Scientist: The target is the hydrogenase maturation nickel metallochaperone HypA: MDDSPHHGAPPDEPHGPVRHVDGNALAGLLADVFAADMTMALLACGHCGQAGPLAAAVVEDDGAAAILRCRSCTRTLLTVLRADGRLSLRIGALARLDVAV

The starting binder is a nanobody: QVQLQESGGGLVQPGGSLRLSCAASGFTLSDYTMSWVRQAPGEGREWVSTINAKGDTIYYADSVKGRFTIARDNVKNTLYLLMDSLKSDDTAVYYCARFDWDEGPKVYWGQGTQVTVSS

In silico complex, binder last:
């Protein structure tokens, strides 16, 4: 038996164009998670060893996911996902993240 | 002892230029990644620019690309921020910062220098 076409609301689609921005764009979101100023958090890439402030890394953001990339080797360091009332942090090549407390 | 002392701030009209200086003592600038960071009144800190220890990798925040230039003089042990085409949104206290990675995570800062861009 064929169902009527479903016209359910479109899912909350995170498919805007990918923007490449600096990590200042992500520092505010992470400050809520870590209760700390993340602008000067220090990170190290586990693939190439490049280290520096989180804000200096590249963020690729399509509205639902923000991907933090190493500027030197382009590996994904960290992905921040927001969906369904959850915030998920997927750890990629990030070897170290130091947060001032 | 590690010390960073910023200078060169002041009042400037929109479209104007300034050069900020950060005199470093107690360490050799070219051994460390150095950054400029700014903080506007009532706001969080905003990273502005970074130069790596080698001096061959330079990054800028999107808000300042094409207008600001980070530079350093290893003979004078001084970091610079050359600011052109200043806008009111650039009004802030500007700090230079040293990242110390190998001995534990520390950021050393100076006292800052005030930049005011008034319309």
């Amino acid at each position: 038996m064929d169902d009527s076409p479903h016209h359910g609301a479109p899912p909350d689609e995170p498919h805007g164009p990918v923007r490449h921005v600096d990590g200042n764009a992500l520092a505010g979101l992470l400050a809520d998670v870590f209760a700390a100023d993340m602008t000067m958090a220090l990170l190290a890439c586990g693939h190439c060893g490049q280290a520096g402030p989180l804000a200096a890394a590249v963020v690729e953001d399509d509205g639902a996911a923000a991907i933090l990339r190493c500027r030197s080797c382009t590996r994904t360091l960290l992905t921040v996902l927001r969906a369904d009332g959850r915030l998920s942090l997927r750890i990629g090549a990030l070897a170290r993240l130091d947060v001032a407390v | 002892q590690v010390q960073l002392q910023e200078s060169g701030g002041g009042l400037v009209q929109p479209g104007g230029s300034l050069r900020l200086s950060c005199a470093a003592s107690g360490f050799t600038l070219s051994d460390y990644t150095m950054s400029w960071v700014r903080q506007a009144p009532g706001e969080g800190r905003e990273w502005v620019s970074t130069i790596n220890a080698k001096g061959d990798t330079i990054y800028y925040a999107d808000s300042v690309k094409g207008r600001f230039t980070i530079a350093r003089d290893n003979v004078k042990n001084t970091l610079y921020l050359l600011m052109d085409s200043l806008k009111s949104d650039d009004t802030a206290v500007y700090y230079c910062a040293r990242f110390d990675w190998d001995e534990g995570p520390k950021v050393y800062w100076g006292q800052g220098t005030q930049v005011t861009v008034s319309s």

Numbering runs sequentially along each chain, with no antibody scheme. How does it sit?

Colleague: Every structure and binding effect here is computed rather than measured. The binder's Val37, Phe99, Val107 and Trp109 gather around target Met40, and its CDR3 loop covers target Leu42. In the framework, Arg45 forms a salt bridge with target Asp37, while Trp47 and Asp62 hydrogen-bond to target Asn24 and Asp22, respectively.

Scientist: What does Trp101→Leu + Lys106→Trp in the binder do?

Colleague: Trp101 touches target Leu42, Leu43, Ala44, Ala51 and Arg96, while Lys106 grazes Leu42. The prediction is about level. Leu101 keeps target Leu42 and Ala51 and makes a backbone hydrogen bond to Arg96; Trp106 reaches target Leu42, Asp98 and Ala100. Gains may offset losses.

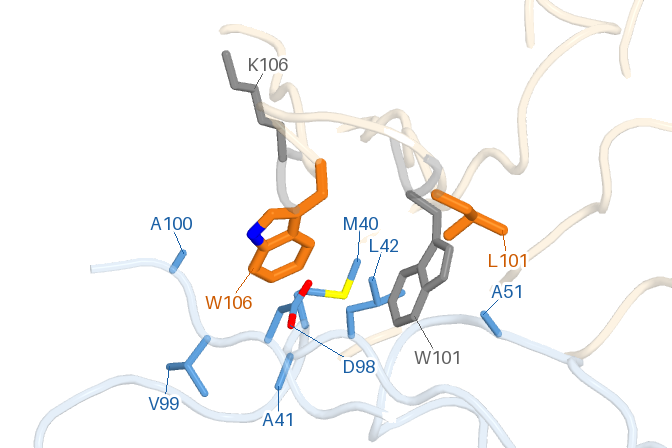
Trp101→Leu + Lys106→Trp near target Leu42, Ala51 and Asp98, with old side chains gray, new ones orange and target residues blue. Throughout, dashed lines are the polar contacts of just the one model drawn; a bond that most other predictions lack is treated as absent in the text.

Scientist: And Ser35→Met + Gly104→Trp?

Colleague: Ser35 in CDR1 skims target Pro53, and Gly104 skims target Arg96. Little changes in the prediction. Met35 meets target Met40 and Pro53, but Trp104 finds no steady partner, and small gains and losses elsewhere may cancel.

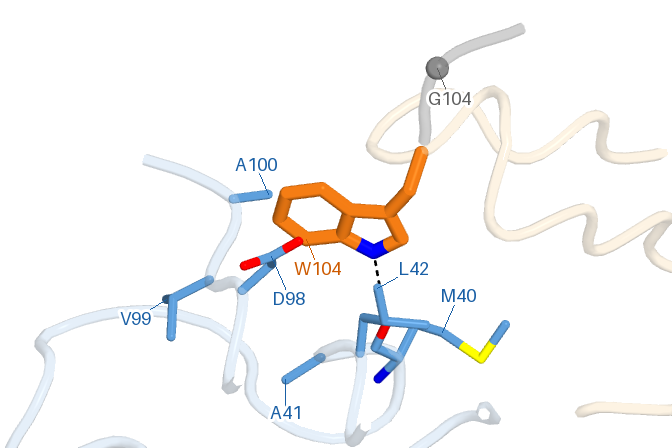
Gly104→Trp near target Leu42 and Asp98, with the old binder laid onto the new pose.

Scientist: What about Tyr59→Asp + Pro105→Arg?

Colleague: Tyr59 in CDR2 rests against target Arg71, and Pro105 against target Asp98. The predicted effect is neutral. Asp59 forms a salt bridge with that arginine, and Arg105 still touches the aspartate. Pairing charges may only repay the cost of displacing their water.

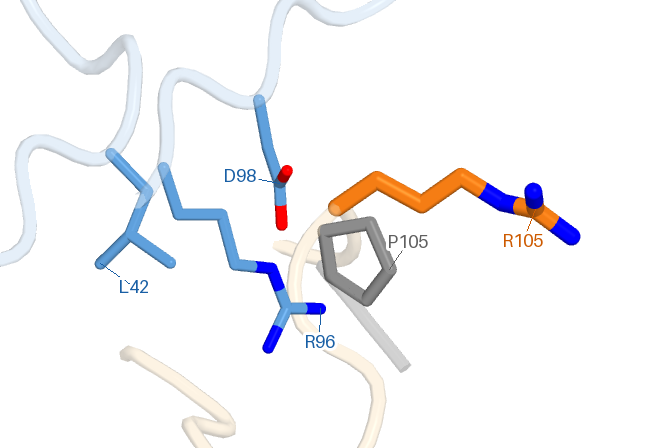
Pro105→Arg beside target Leu42, Arg96 and Asp98.

Scientist: And Val107→Ile?

Colleague: Val107 lies against target Met40 and Leu42. The prediction is a tie, so the starting design stays. Ile107 holds only the methionine, suggesting its extra carbon adds nothing useful.

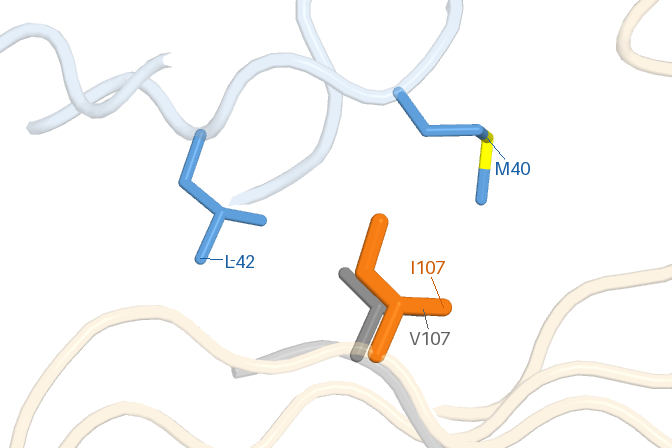
Val107→Ile beside target Met40 and Leu42.

Scientist: How does Phe99→Leu + Pro105→Trp fare?

Colleague: Phe99 covers target Met40, Leu42 and Pro53; Pro105 touches target Asp98. The pair comes out ahead in the prediction and becomes the best design so far. Leu99 gives up target Leu42, which Trp105 picks up alongside Asp98. The broad indole ring may cover this surface better, though neither substitution is isolated.

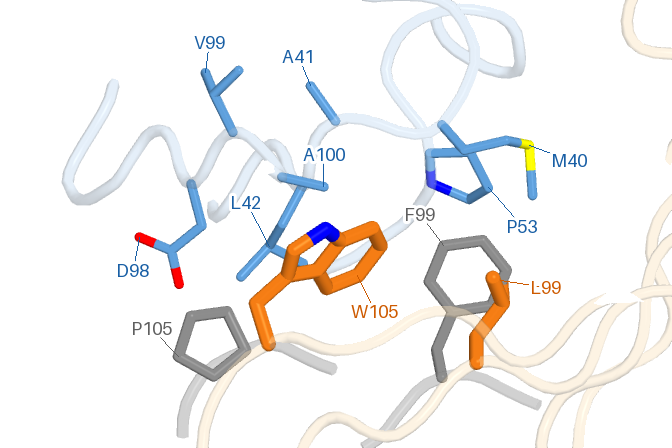
Phe99→Leu + Pro105→Trp with target Met40, Leu42, Pro53 and Asp98.

Scientist: What does Thr33→Gln do?

Colleague: Thr33 in CDR1 has no steady target contact. The predicted effect is positive, and the substitution is kept. Gln33 hydrogen-bonds to the backbone of target Ala51, probably because its longer side chain spans a gap threonine cannot.

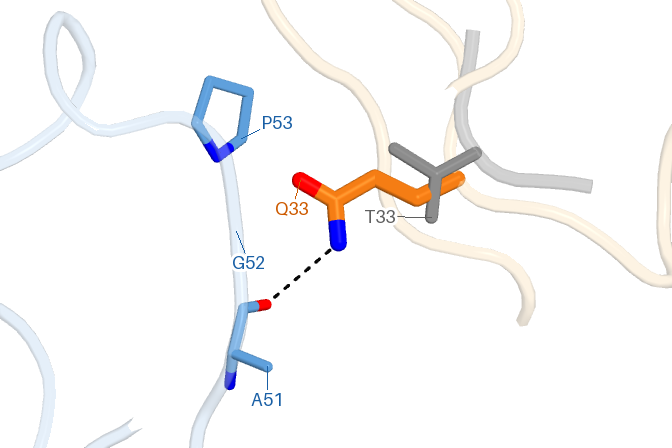
Thr33→Gln beside target Ala51, Gly52 and Pro53.

Scientist: And Tyr59→Trp?

Colleague: Tyr59 touches only target Arg71. This design draws level in the prediction, so tyrosine stays. Trp59 adds target Gln50 and Ala56, but the wider coverage is apparently not enough here.

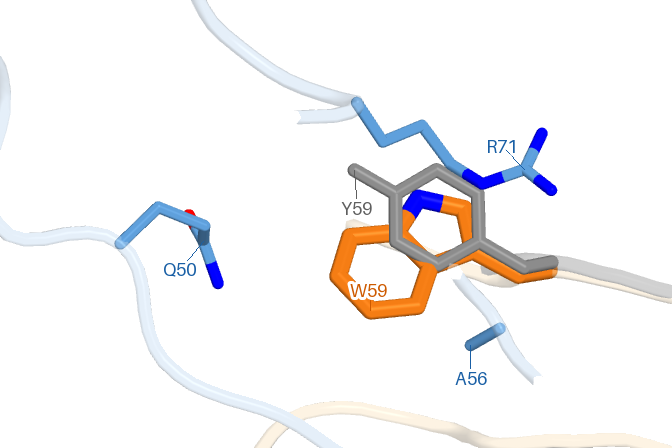
Tyr59→Trp with target Gln50, Ala56 and Arg71.

Scientist: What about Trp105→Arg?

Colleague: In the best design so far, Trp105 rests on target Asp98. Arginine comes out behind in the prediction. It keeps that contact without forming a salt bridge, so its charge probably fails to compensate for the lost nonpolar surface.

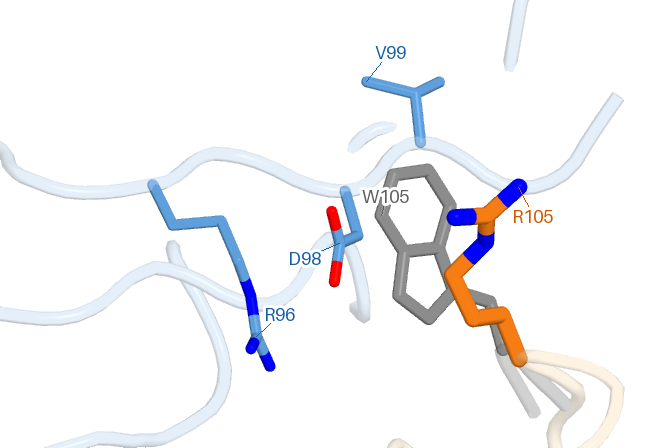
Trp105→Arg near target Arg96, Asp98 and Val99.

Scientist: And Asp102→Tyr + Trp105→Lys?

Colleague: Asp102 brushes target Arg96, and Trp105 sits on target Asp98. The predicted effect is negative. Tyr102 has no lasting contact, while Lys105 touches target Asp98 but lies near the positive Arg96. Repulsion and the missing ring may both contribute, although Tyr102 could share the blame.

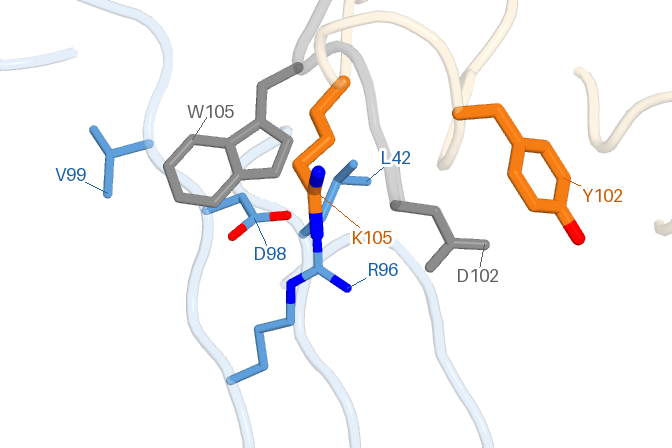
Asp102→Tyr + Trp105→Lys near target Leu42, Arg96 and Asp98.

Scientist: How about Leu99→Glu + Trp105→Leu?

Colleague: Here Leu99 touches target Leu42 and Pro53, and Trp105 target Asp98. The prediction hardly moves, and neither is kept. Glu99 lies against target Met40. Leu105 contacts target Ala41, Asp98, Val99 and Ala100, with a backbone hydrogen bond to Asp98. Another nonpolar side chain may therefore serve at binder position 105, though the effects cannot be separated.

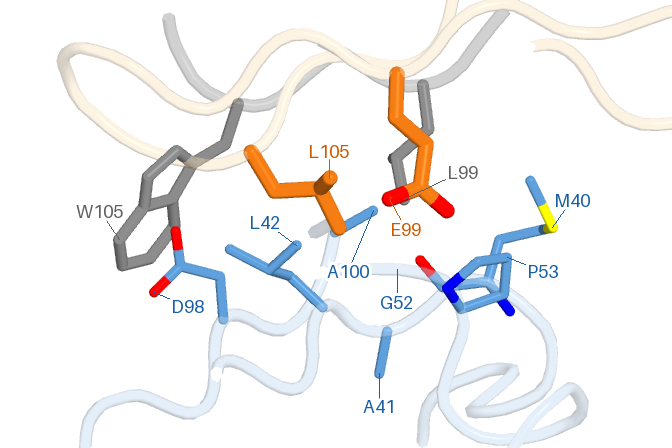
Leu99→Glu + Trp105→Leu with target Met40, Ala41, Pro53 and Asp98.

Scientist: What happens with Trp101→Phe?

Colleague: Trp101 now contacts target Leu42 and Ala51. Phenylalanine comes out ahead in the prediction and is carried forward. It keeps both and adds target Gly52, while binder Trp47 and Leu99 gain target Met40. Binder Arg45 trades its salt bridge with target Asp37 for simple contact. The smaller ring may let the surfaces settle together.

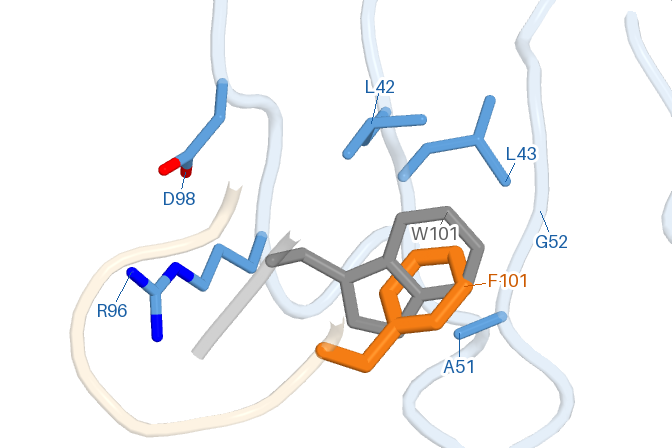
Trp101→Phe beside target Leu42, Ala51 and Gly52.

Scientist: And Asp100→Trp + Trp105→Arg?

Colleague: Asp100 only grazes target Leu42, whereas Trp105 now spans target Leu42, Leu43, Ala44, Arg96 and Asp98. The predicted effect is strongly negative. The binder cannot be placed reliably, so there are no new contacts to interpret. Removing the ring at 105 while adding bulk at 100 might disrupt the loop.

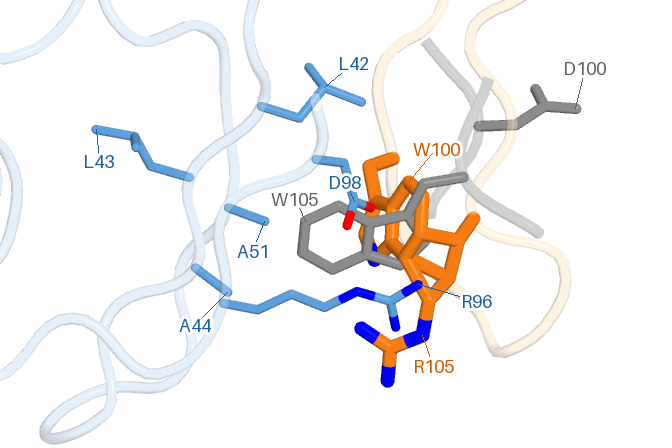
Asp100→Trp + Trp105→Arg with target Leu42, Ala44, Arg96 and Asp98.

Scientist: What about Asn52→Gln + Tyr59→Trp?

Colleague: In CDR2, Asn52 has no steady partner and Tyr59 leans on target Arg71. Together they have a positive predicted effect, and both are kept. Gln52 hydrogen-bonds to target Gln50, and Trp59 covers target Gln50, Ala56 and Arg71. Since Trp59 alone is neutral in an earlier design, the hydrogen bond may be decisive, perhaps with the ring's support.

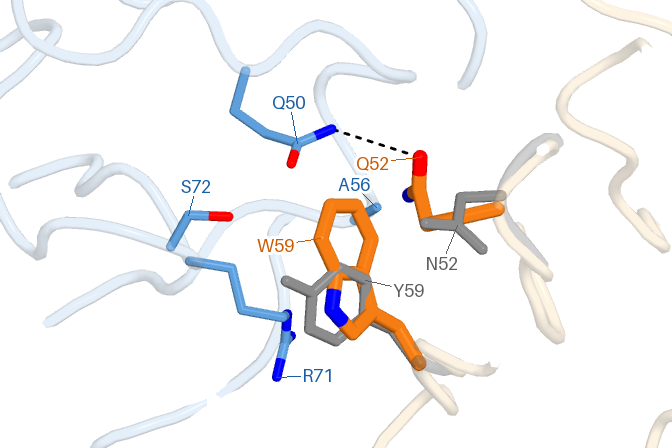
Asn52→Gln + Tyr59→Trp with target Gln50, Ala56 and Arg71.

Scientist: And Ser35→Val?

Colleague: Ser35 scarcely reaches target Met40 and Pro53. The prediction is essentially unchanged, so serine remains. Valine, also short, makes no firmer contact, and a few others lapse, including binder Gln52's hydrogen bond. That cautions against crediting this bond too heavily.

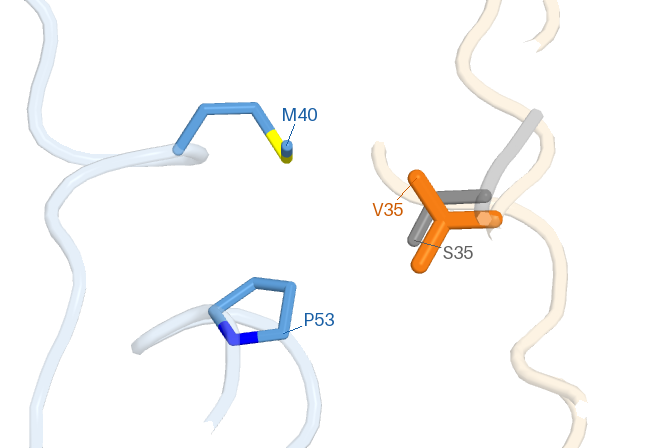
Ser35→Val near target Met40 and Pro53.

Scientist: What does Trp59→Tyr + Trp105→Pro do?

Colleague: Trp59 covers target Gln50, Ala56 and Arg71; Trp105 spans target Leu42 to Ala44, Arg96 and Asp98. Restoring the starting residues comes out behind in the prediction. Tyr59 retains only target Arg71, Pro105 only target Arg96 and Asp98, and binder Gln52 loses its hydrogen bond. Reduced coverage is the likely cause, with each position's share unknown.

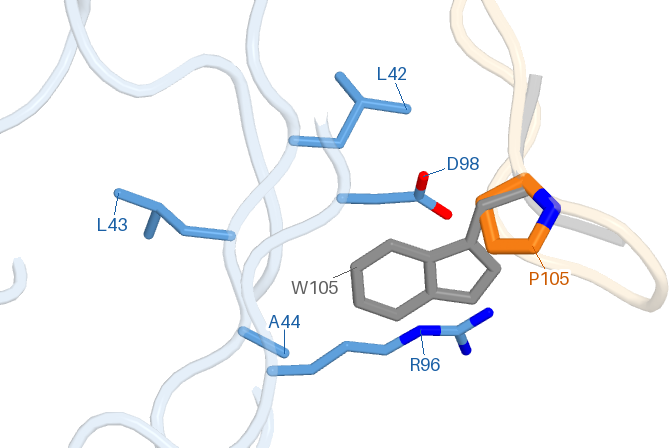
Trp105→Pro with target Leu42, Leu43, Ala44, Arg96 and Asp98.

Scientist: How about Glu103→Arg?

Colleague: Glu103 in CDR3 just brushes target Arg96. Reversing the charge is neutral in the prediction and is not kept. Arg103 makes equally faint contact, so this position is probably too peripheral to matter.

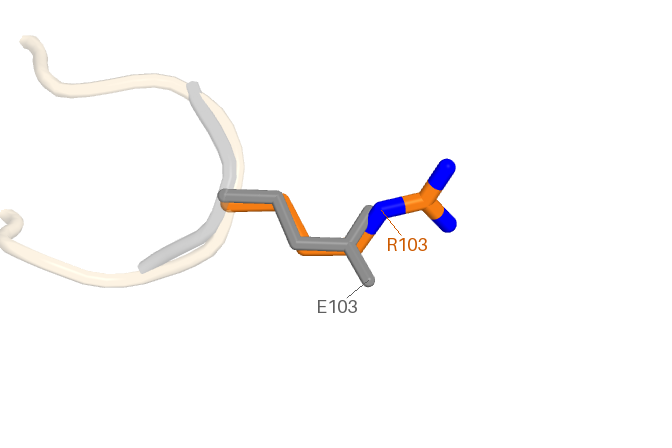
Glu103→Arg, with no target residue close enough to be drawn.

Scientist: And Ser35→Met?

Colleague: Ser35 sits at the fringe of target Met40 and Pro53. The predicted effect is negative. Met35 presses against target Met40, while binder Leu99 loses target Met40 and Leu42. Methionine is tolerated earlier alongside Trp104, so any crowding probably depends on the surrounding residues.

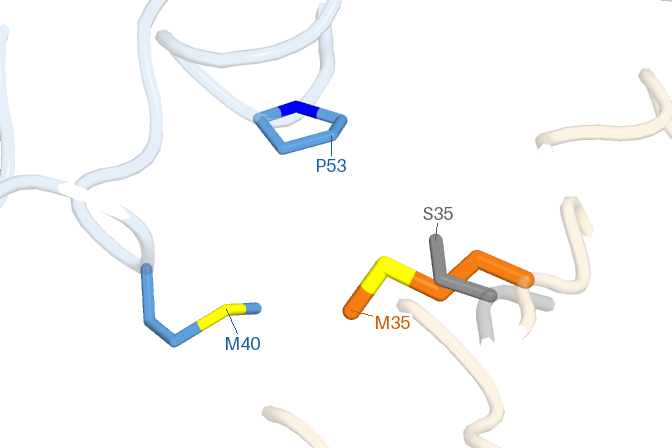
Ser35→Met beside target Met40 and Pro53.

Scientist: Which design is best overall?

Colleague: The one carrying Thr33→Gln + Asn52→Gln + Tyr59→Trp + Phe99→Leu + Trp101→Phe + Pro105→Trp. It comes out far ahead of the start in the prediction, with a confidently modelled interface. Its sequence is: QVQLQESGGGLVQPGGSLRLSCAASGFTLSDYQMSWVRQAPGEGREWVSTIQAKGDTIWYADSVKGRFTIARDNVKNTLYLLMDSLKSDDTAVYYCARLDFDEGWKVYWGQGTQVTVSS

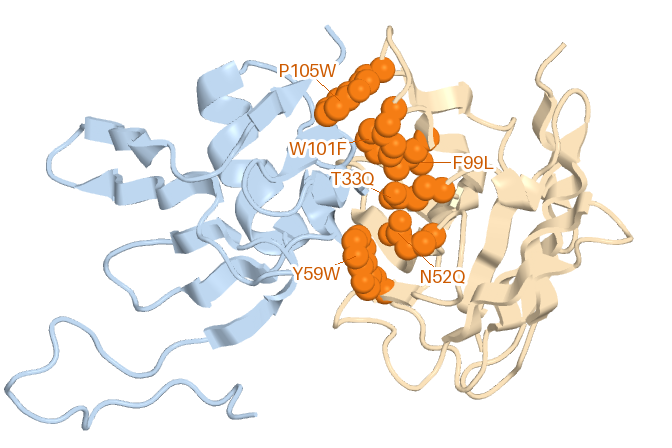
The whole final complex, with the target pale blue, the binder pale orange and side chains that differ from the start as orange spheres.

Scientist: So what does this target want from a binder?

Colleague: The predictions favor nonpolar cover over target Met40, Leu42 and Pro53, supplied by the binder's Leu99, Phe101 and Trp105, with Val37, Val107 and Trp109 alongside. Fit matters more than size: phenylalanine beats tryptophan at binder position 101, while 105 suits a broad ring, or possibly leucine.

Around that patch, they favor long, neutral hydrogen-bonding side chains: Gln33 reaching the backbone of target Ala51, and Gln52, together with the aromatic Trp59, meeting target Gln50. The framework's Arg45, Trp47 and Asp62 provide further modelled contacts, though no substitution tests them.

They disfavor arginine or lysine in place of binder Trp105, and methionine at 35 beside the reshaped CDR3. Added bulk or reversed charge at binder positions 102 to 104, which hardly reach the target, brings no predicted gain in these designs.